Nanobody mutations against a mycobacterial heavy metal transport protein

The starting design is a 126-residue nanobody that rests against the strands and neighboring loops of a heavy metal transport/detoxification protein from Mycobacteriaceae. All structures and binding outcomes here come from a model, and none is measured.

Target sequence: MPRPASTRHQQEPEEPTLAPYPRGVYLDVRIPGRGTTESEDGSSVMSTITYAVTGMTCGHCELSVREEVSGVAGVQDVEVSATAGTLIVTSSGPVDDAQILRAVDEAGYSAVRVV

Starting nanobody: QVQLVESGGGPVEAGGSLRLSCAASGRTDDILLMAWFRQAPGKEREFLSVLLWANGATSIADSVKGRFTMSRDPAKITVYLQMNGLKPEDTAVYYCAAIDKSASYLGLEPESFDDWGQGTQVTVSS

Predicted complex (target, then binder):
């Protein structure tokens, strides 16, 4: 996989459309919430994607983000913390980052994928 | 406002390793993201890595994936960039940057980051 850097050229999240990840000398890594442990049997393997989110200052904000993101295809679970500025999405299959970022934008906030 | 101080740069031979540190001070309770960038002479600042402060999750730019690793020490409010397999093209000034939880917009471009360190020079000789 994947590859790159901000050579993605712009703010749009890069290769979010990816299930598996290639392996060339690889790194690390112990990344909490990463999507490297995947399985196709629909009940035992989930992957997680972690986003940073800014602008959430209240519990109502968390509910709005949770509701919008939960409506995105493939999302199984959503954990939002306004205090931490985090959104953690659990899915059993590929999830389009652009849809997650748009859902957060619809709720009134801004996000970027971290892992 | 957060003050960021990088250290650990210097000369190194090709194939060698360095570990950069960036210590944060000031209003550190509101840090959302910390990142490493670099800038070679005559080039734009290049994103290398980002870390989400709340849980330590990181992402590395593809251009250095497999060679560079980002990590943190939450007790010292410090992030690190471990650089292995260094090449002459890694010669640059390396910058630490941070985004605050109150930022209006999030992105990984240099313009999205509010606070910057002074930079530390890494020079890789062939």
């Amino acid at each position: 996989m994947p590859r790159p850097a901000s050579t993605r050229h712009q703010q749009e999240p890069e290769e979010p459309t990816l299930a598996p990840y290639p392996r060339g000398v690889y790194l690390d890594v112990r990344i909490p919430g990463r999507g490297t442990t995947e399985s196709e049997d629909g009940s035992s393997v989930m992957s997680t994607i972690t986003y940073a989110v800014t602008g959430m200052t209240c519990g109502h904000c968390e509910l709005s983000v949770r509701e919008e993101v939960s409506g995105v295809a493939g999302v199984q679970d959503v954990e939002v913390s306004a205090t931490a500025g985090t959104l953690i999405v659990t899915s059993s299959g590929p999830v389009d980052d652009a849809q997650i970022l748009r859902a957060v934008d619809e709720a009134g906030y801004s996000a970027v994928r971290v892992v | 406002q957060v003050q960021l101080v990088e250290s650990g740069g210097g000369p190194v031979e090709a194939g060698g390793s360095l570990r950069l540190s960036c210590a944060a001070s000031g209003r550190t309770d509101d840090i959302l993201l910390m990142a490493w960038f670099r800038q070679a002479p005559g080039k734009e600042r290049e994103f290398l890595s980002v870390l989400l402060w709340a849980n330590g999750a990181t992402s590395i730019a593809d251009s250095v994936k497999g060679r560079f690793t980002m990590s943190r020490d939450p007790a010292k409010i410090t992030v690190y960039l471990q650089m292995n397999g260094l090449k002459p093209e890694d010669t640059a000034v390396y910058y630490c940057a941070a985004i605050d939880k109150s930022a209006s917009y999030l992105g990984l471009e240099p313009e999205s980051f509010d606070d910057w360190g002074q930079g530390t020079q890494v020079t890789v000789s062939s």

Numbering runs sequentially along each chain, not by an antibody scheme. The binder's Leu32 and Leu33 in CDR1 and Leu52 in CDR2 gather around target Ala52. In CDR3, Lys101 and Ala103 hydrogen-bond through their backbones to target Thr54, while Leu106 and Leu108 meet target Val112. Each trial mutates the best design so far and is compared with it.

What happens with arginine in place of the binder's Leu33 and tyrosine in place of Gly56? Predicted binding is greatly reduced, and the pair is dropped. Leu33 sits against target Ala52, whereas Gly56 has no consistent contact. The variant yields no reliable pose. Burying a charge beside a methyl group could be costly, but either mutation may be responsible.

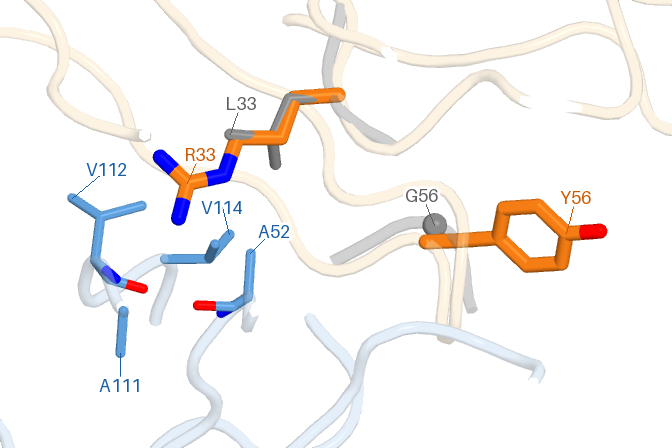
Arginine at 33 and tyrosine at 56 overlaid on the earlier pose near target Ala52 and Val114, with old side chains gray, new ones orange and target residues blue. Only one of the repeated predictions is pictured each time, with dashes for its possible hydrogen bonds; a bond that most other predictions lack is treated as absent in the text.

How about histidine in place of the binder's Leu52, with leucine in place of Tyr105? This is a poorer predicted binder and is set aside. In a shifted pose, histidine keeps leucine's contacts with target Ala52, Thr86 and Val114 and adds a hydrogen bond to the Gly85 backbone. Position 105 loses a faint contact with target Thr54. A polar ring may suit this greasy patch badly, though the two effects cannot be separated.

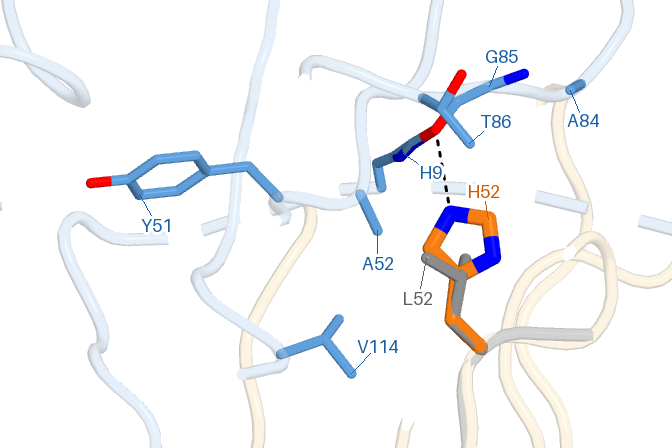
Histidine in place of Leu52, near target Ala52, Gly85, Thr86 and Val114.

What does alanine do in place of both Leu32 and Thr58 in the binder? Predicted affinity is lower, so the starting design stays. Leu32 covers target Ala52, Thr54 and Gly85, while Thr58 only grazes Val114 and Val115. The model cannot place the variant confidently, but alanine is probably too short to cover the surface that leucine does.

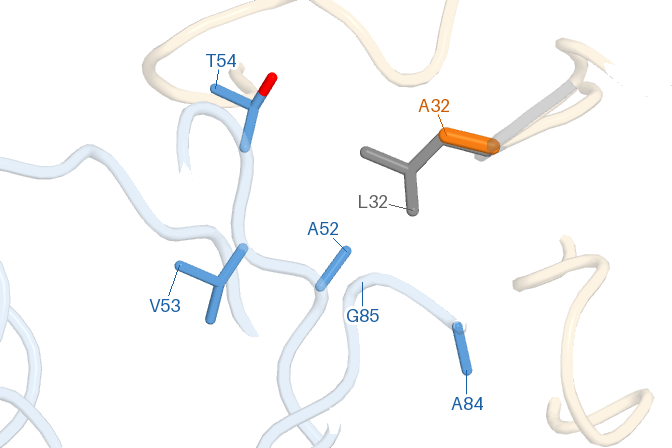
Alanine in place of Leu32, overlaid on the earlier pose beside target Ala52, Thr54 and Gly85.

And methionine in place of the binder's Leu32? This mutation is expected to hurt and is not kept. No dependable pose emerges. Methionine is hydrophobic too, which suggests that leucine's branched shape matters against target Ala52, Thr54 and Gly85.

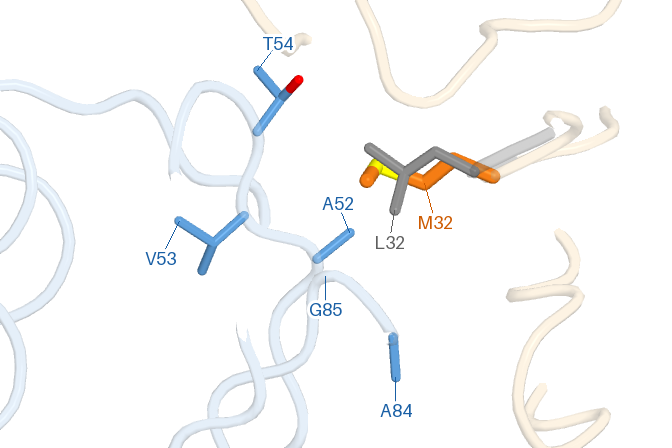
Methionine in place of Leu32, with target Ala52, Thr54 and Gly85.

What about alanine in place of the binder's Thr58 alone? Predicted binding is improved, and this becomes the best design so far. The pose shifts, yet both residues merely brush target Val114 and Val115, so the contacts do not explain the gain. The result points to position 32 as the likely liability in the double alanine trial.

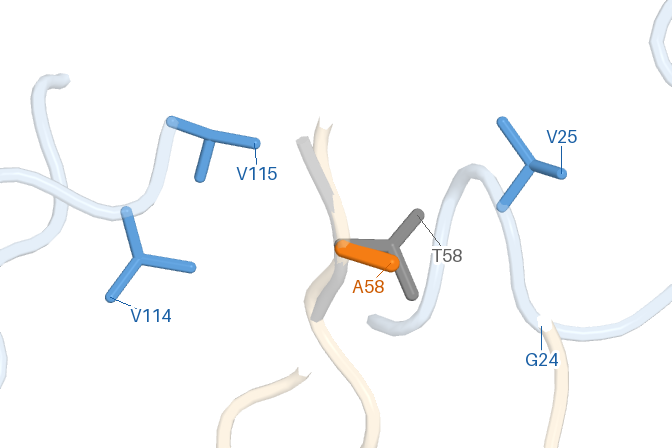
Alanine in place of Thr58, near target Val114 and Val115.

How does phenylalanine fare in place of the binder's Ser59? The variant is much less likely to bind, by the model, and is discarded. Serine hydrogen-bonds to the backbone of target Val114, which the ring only skims. Losing that polar anchor plausibly outweighs a backbone bond gained between binder Lys101 and target Gly55 as the pose moves.

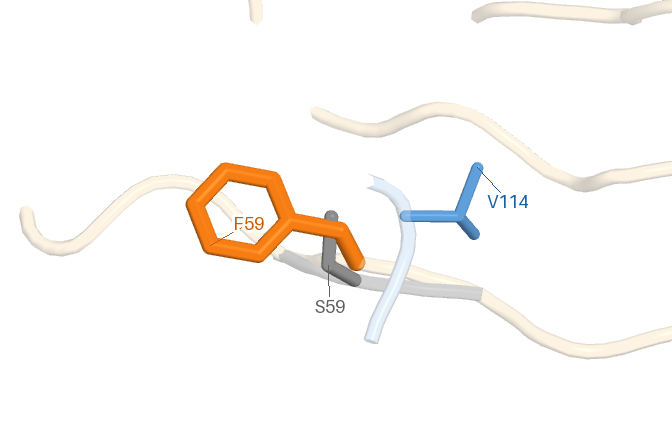
Phenylalanine in place of Ser59, beside target Val114.

What follows from leucine in place of the binder's Asn55 and lysine in place of Tyr105? Predicted affinity is higher, and both mutations carry forward. Asparagine has no lasting contact, but in the shifted pose leucine lies against target Thr86, whose methyl group offers nonpolar surface. Lysine, like tyrosine, hardly reaches target Thr54 and Ser110. The new packing may contribute, although neither mutation is tested alone.

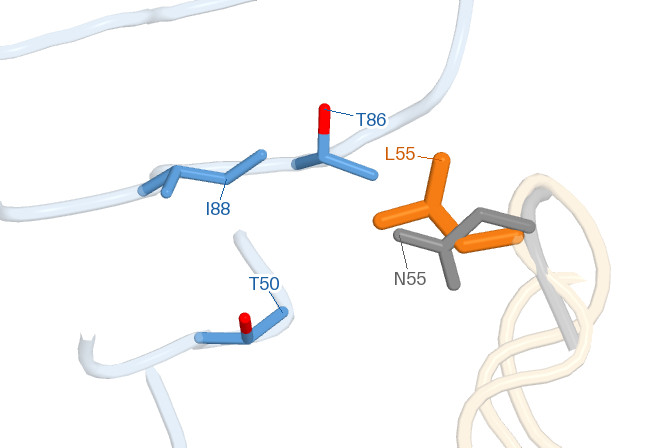
Leucine in place of Asn55, near target Thr50, Thr86 and Ile88.

What is the effect of asparagine in place of the binder's Ser104? Predicted binding is essentially unchanged, and serine stays. Despite a shift in pose, both small polar residues touch target Thr54 and Ser110 only lightly, which fits a peripheral position.

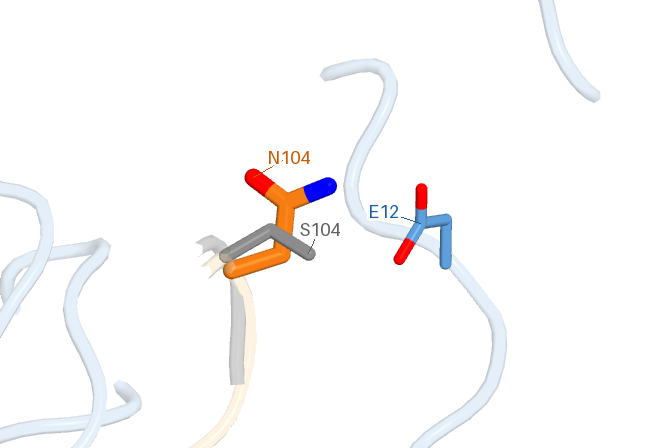
Asparagine in place of Ser104, shown with target Glu12.

How does valine do in place of the binder's Leu108? It makes a poorer predicted binder, so leucine remains. The pose shifts, and firm contact with target Val112 dwindles to a graze. Valine, one carbon shorter, probably lacks the reach.

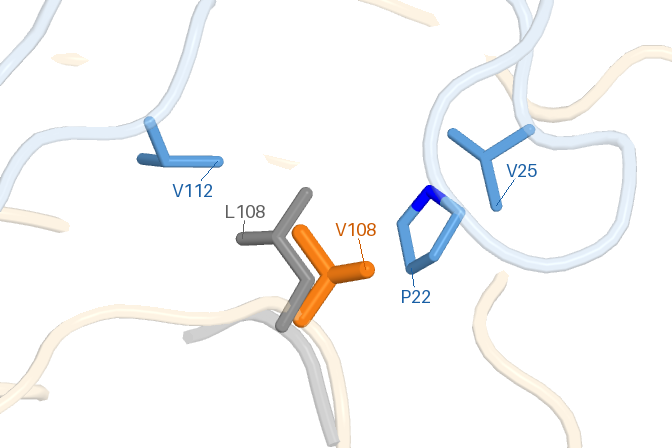
Valine in place of Leu108, near target Pro22, Val25 and Val112.

What comes of threonine in place of the binder's Leu33 and tyrosine in place of Leu55? Predicted affinity is far lower, and neither is kept. The leucines rest on target Ala52 and Thr86 respectively, and without them the model finds no trustworthy pose. Threonine may be too polar or tyrosine too bulky, but this trial cannot say which.

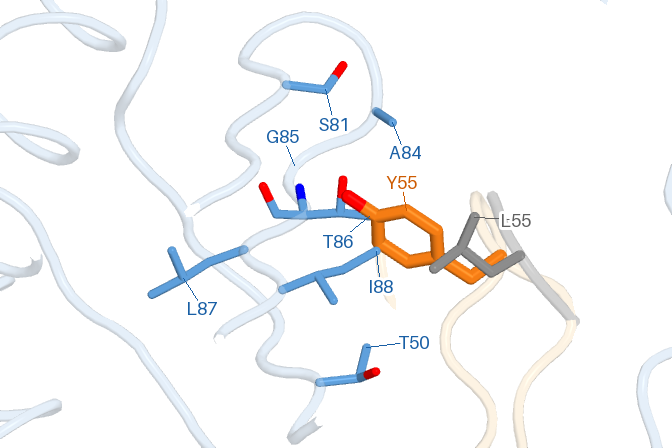
Tyrosine in place of Leu55, overlaid on the earlier pose near target Thr50, Thr86 and Ile88.

What happens with valine in place of the binder's Leu106? The design is more likely to bind, by the model, and becomes the best design so far. Valine gives up target Ala52 and Val53 but retains Thr54, Ser110, Ala111 and Val112, including the backbone hydrogen bond to Ser110. As the pose shifts, binder Ala103 settles onto target Thr54, while binder Lys101 loses its backbone bond to that residue. The compact side chain may let the loop sit more snugly.

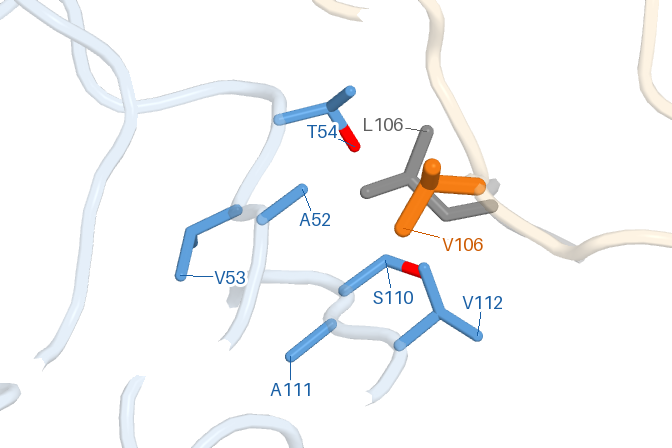
Valine in place of Leu106, among target Thr54, Ser110, Ala111 and Val112.

How about phenylalanine in place of the binder's Leu32 and proline in place of Val50? This is a far poorer predicted binder and is dropped. In a shifted pose, the ring adds contact with target Val53, proline presses more firmly on target Val114, and binder Lys105 leans on target Ser110. However, binder Leu33 leaves target Ala52, and binder Lys101 loses its bonds to target Gly55 and Thr83. Either ring bulk or proline's backbone constraint could be displacing these anchors.

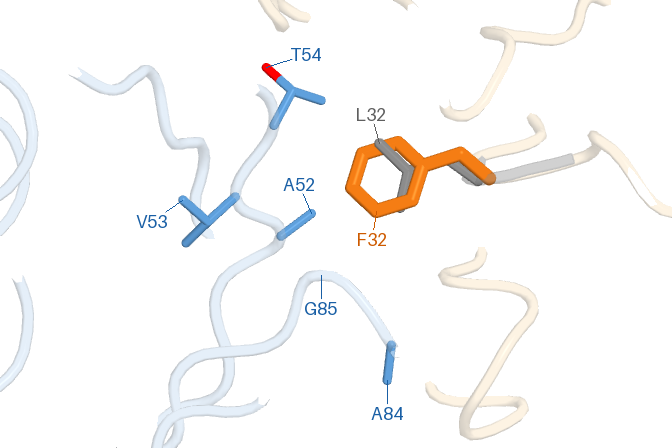
Phenylalanine in place of Leu32, near target Ala52, Val53 and Thr54.

What does tyrosine do in place of the binder's Ile99? Predicted binding is sharply reduced, so isoleucine stays. Tyrosine sits firmly on target Thr54, which isoleucine only brushes, but the pose moves and binder Leu32 and Ala103 lose their packing there. The ring seems to crowd out its neighbors.

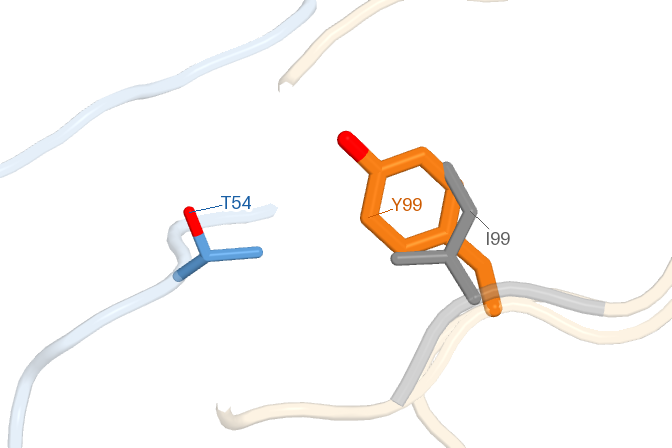
Tyrosine in place of Ile99, beside target Thr54.

What about phenylalanine in place of the binder's Leu52, with arginine in place of Lys101? The pair is expected to hurt badly and is set aside. Phenylalanine extends leucine's contacts to target Thr50 and Tyr51. Arginine preserves the bonds to target Gly55 and Thr83 but leans on Thr83 instead of Ala84. Binder Leu32 slips off target Thr54 as the pose shifts, perhaps because of the added bulk at either position.

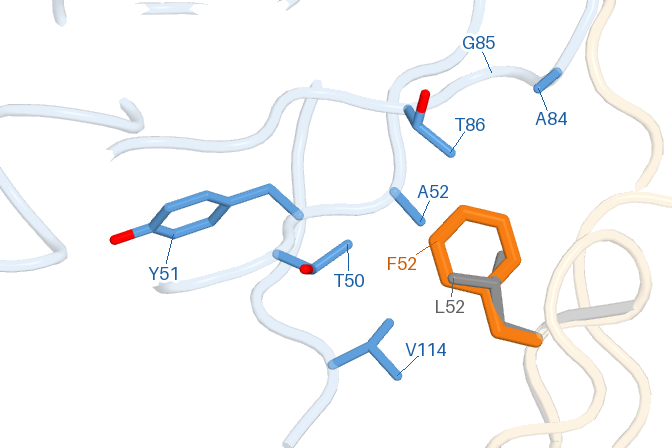
Phenylalanine in place of Leu52, near target Thr50, Tyr51, Ala52 and Thr86.

And tyrosine alone in place of the binder's Leu52? Predicted affinity is much lower, and leucine is retained. Tyrosine reaches target Thr50 and keeps Thr86 and Val114, but loses Ala52. The binder shifts, bringing its Leu33 onto target Val114 and again pulling its Leu32 off target Thr54. Together with the histidine and phenylalanine trials, this suggests that rings fit poorly here.

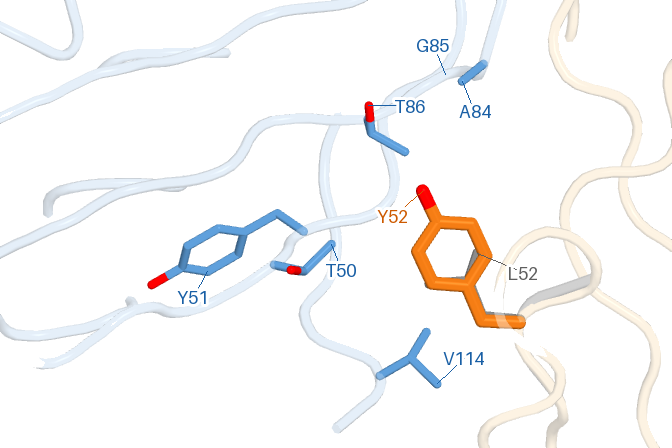
Tyrosine in place of Leu52, near target Thr50, Thr86 and Val114.

What results from proline in place of the binder's Lys101 and histidine in place of Val106? The variant is less likely to bind, by the model, and is not kept. It adopts a different pose. Proline, lacking a backbone NH and lysine's amino group, forms neither bond to target Gly55 or Thr83. Histidine hydrogen-bonds to target Ser110 and meets Tyr109, but abandons Ala111 and Val112. Either loss could matter.

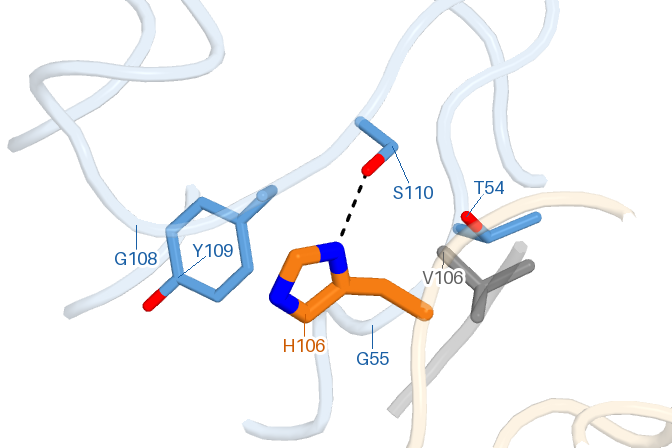
Histidine in place of Val106, near target Thr54, Tyr109 and Ser110.

How does phenylalanine fare in place of the binder's Leu32, alongside tryptophan in place of Gly107? Predicted binding is heavily reduced, and both are dropped. Leu32 covers target Ala52, Thr54 and Gly85, and Gly107 just skims Val112. With no reliable pose for the variant, crowding by either ring is only a guess.

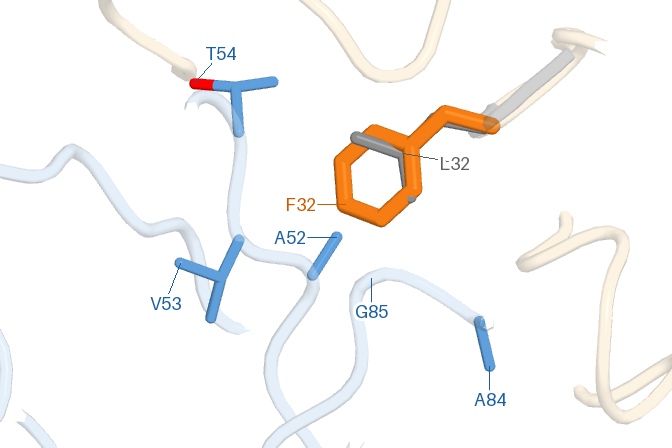
Phenylalanine in place of Leu32, overlaid on the earlier pose near target Ala52, Thr54 and Gly85.

The best design overall carries leucine in place of Asn55, alanine in place of Thr58, lysine in place of Tyr105 and valine in place of Leu106. It is a far better predicted binder than the start, with a confidently modelled interface.

Final sequence: QVQLVESGGGPVEAGGSLRLSCAASGRTDDILLMAWFRQAPGKEREFLSVLLWALGAASIADSVKGRFTMSRDPAKITVYLQMNGLKPEDTAVYYCAAIDKSASKVGLEPESFDDWGQGTQVTVSS

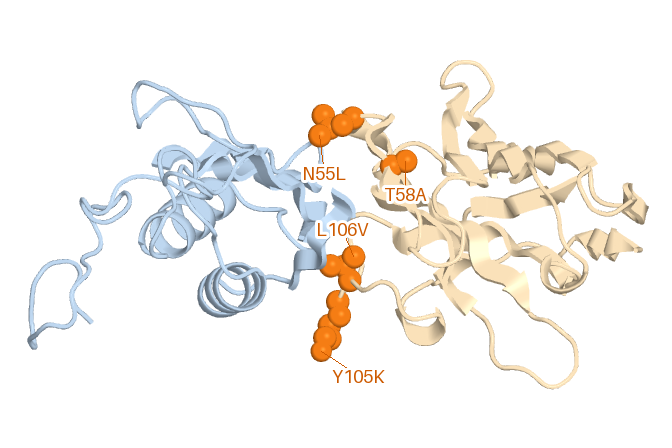
The final complex, with the target pale blue, the binder pale orange and side chains that differ from the start as orange spheres.

For this target, the predictions favor branched, nonpolar side chains over a patch of small residues. The binder's Leu32, Leu33 and Leu52 surround target Ala52, its Ala54 and Leu55 meet target Ala84 and Thr86, and its compact Val106 and longer Leu108 cover target Val112. Hydrogen bonds secure the edges: binder Ser59 to target Val114, Lys101 to Gly55 and Thr83, Ala103 to Thr54, and Val106 to Ser110. Alanine is favored over threonine at binder position 58, while 104 accepts serine or asparagine. The predictions argue against aromatic rings at binder positions 52, 59 and 99, shortening Leu108 or replacing Leu32, and, less certainly, against polar residues at 33. Extra contacts are not expected to help when they displace the existing anchors.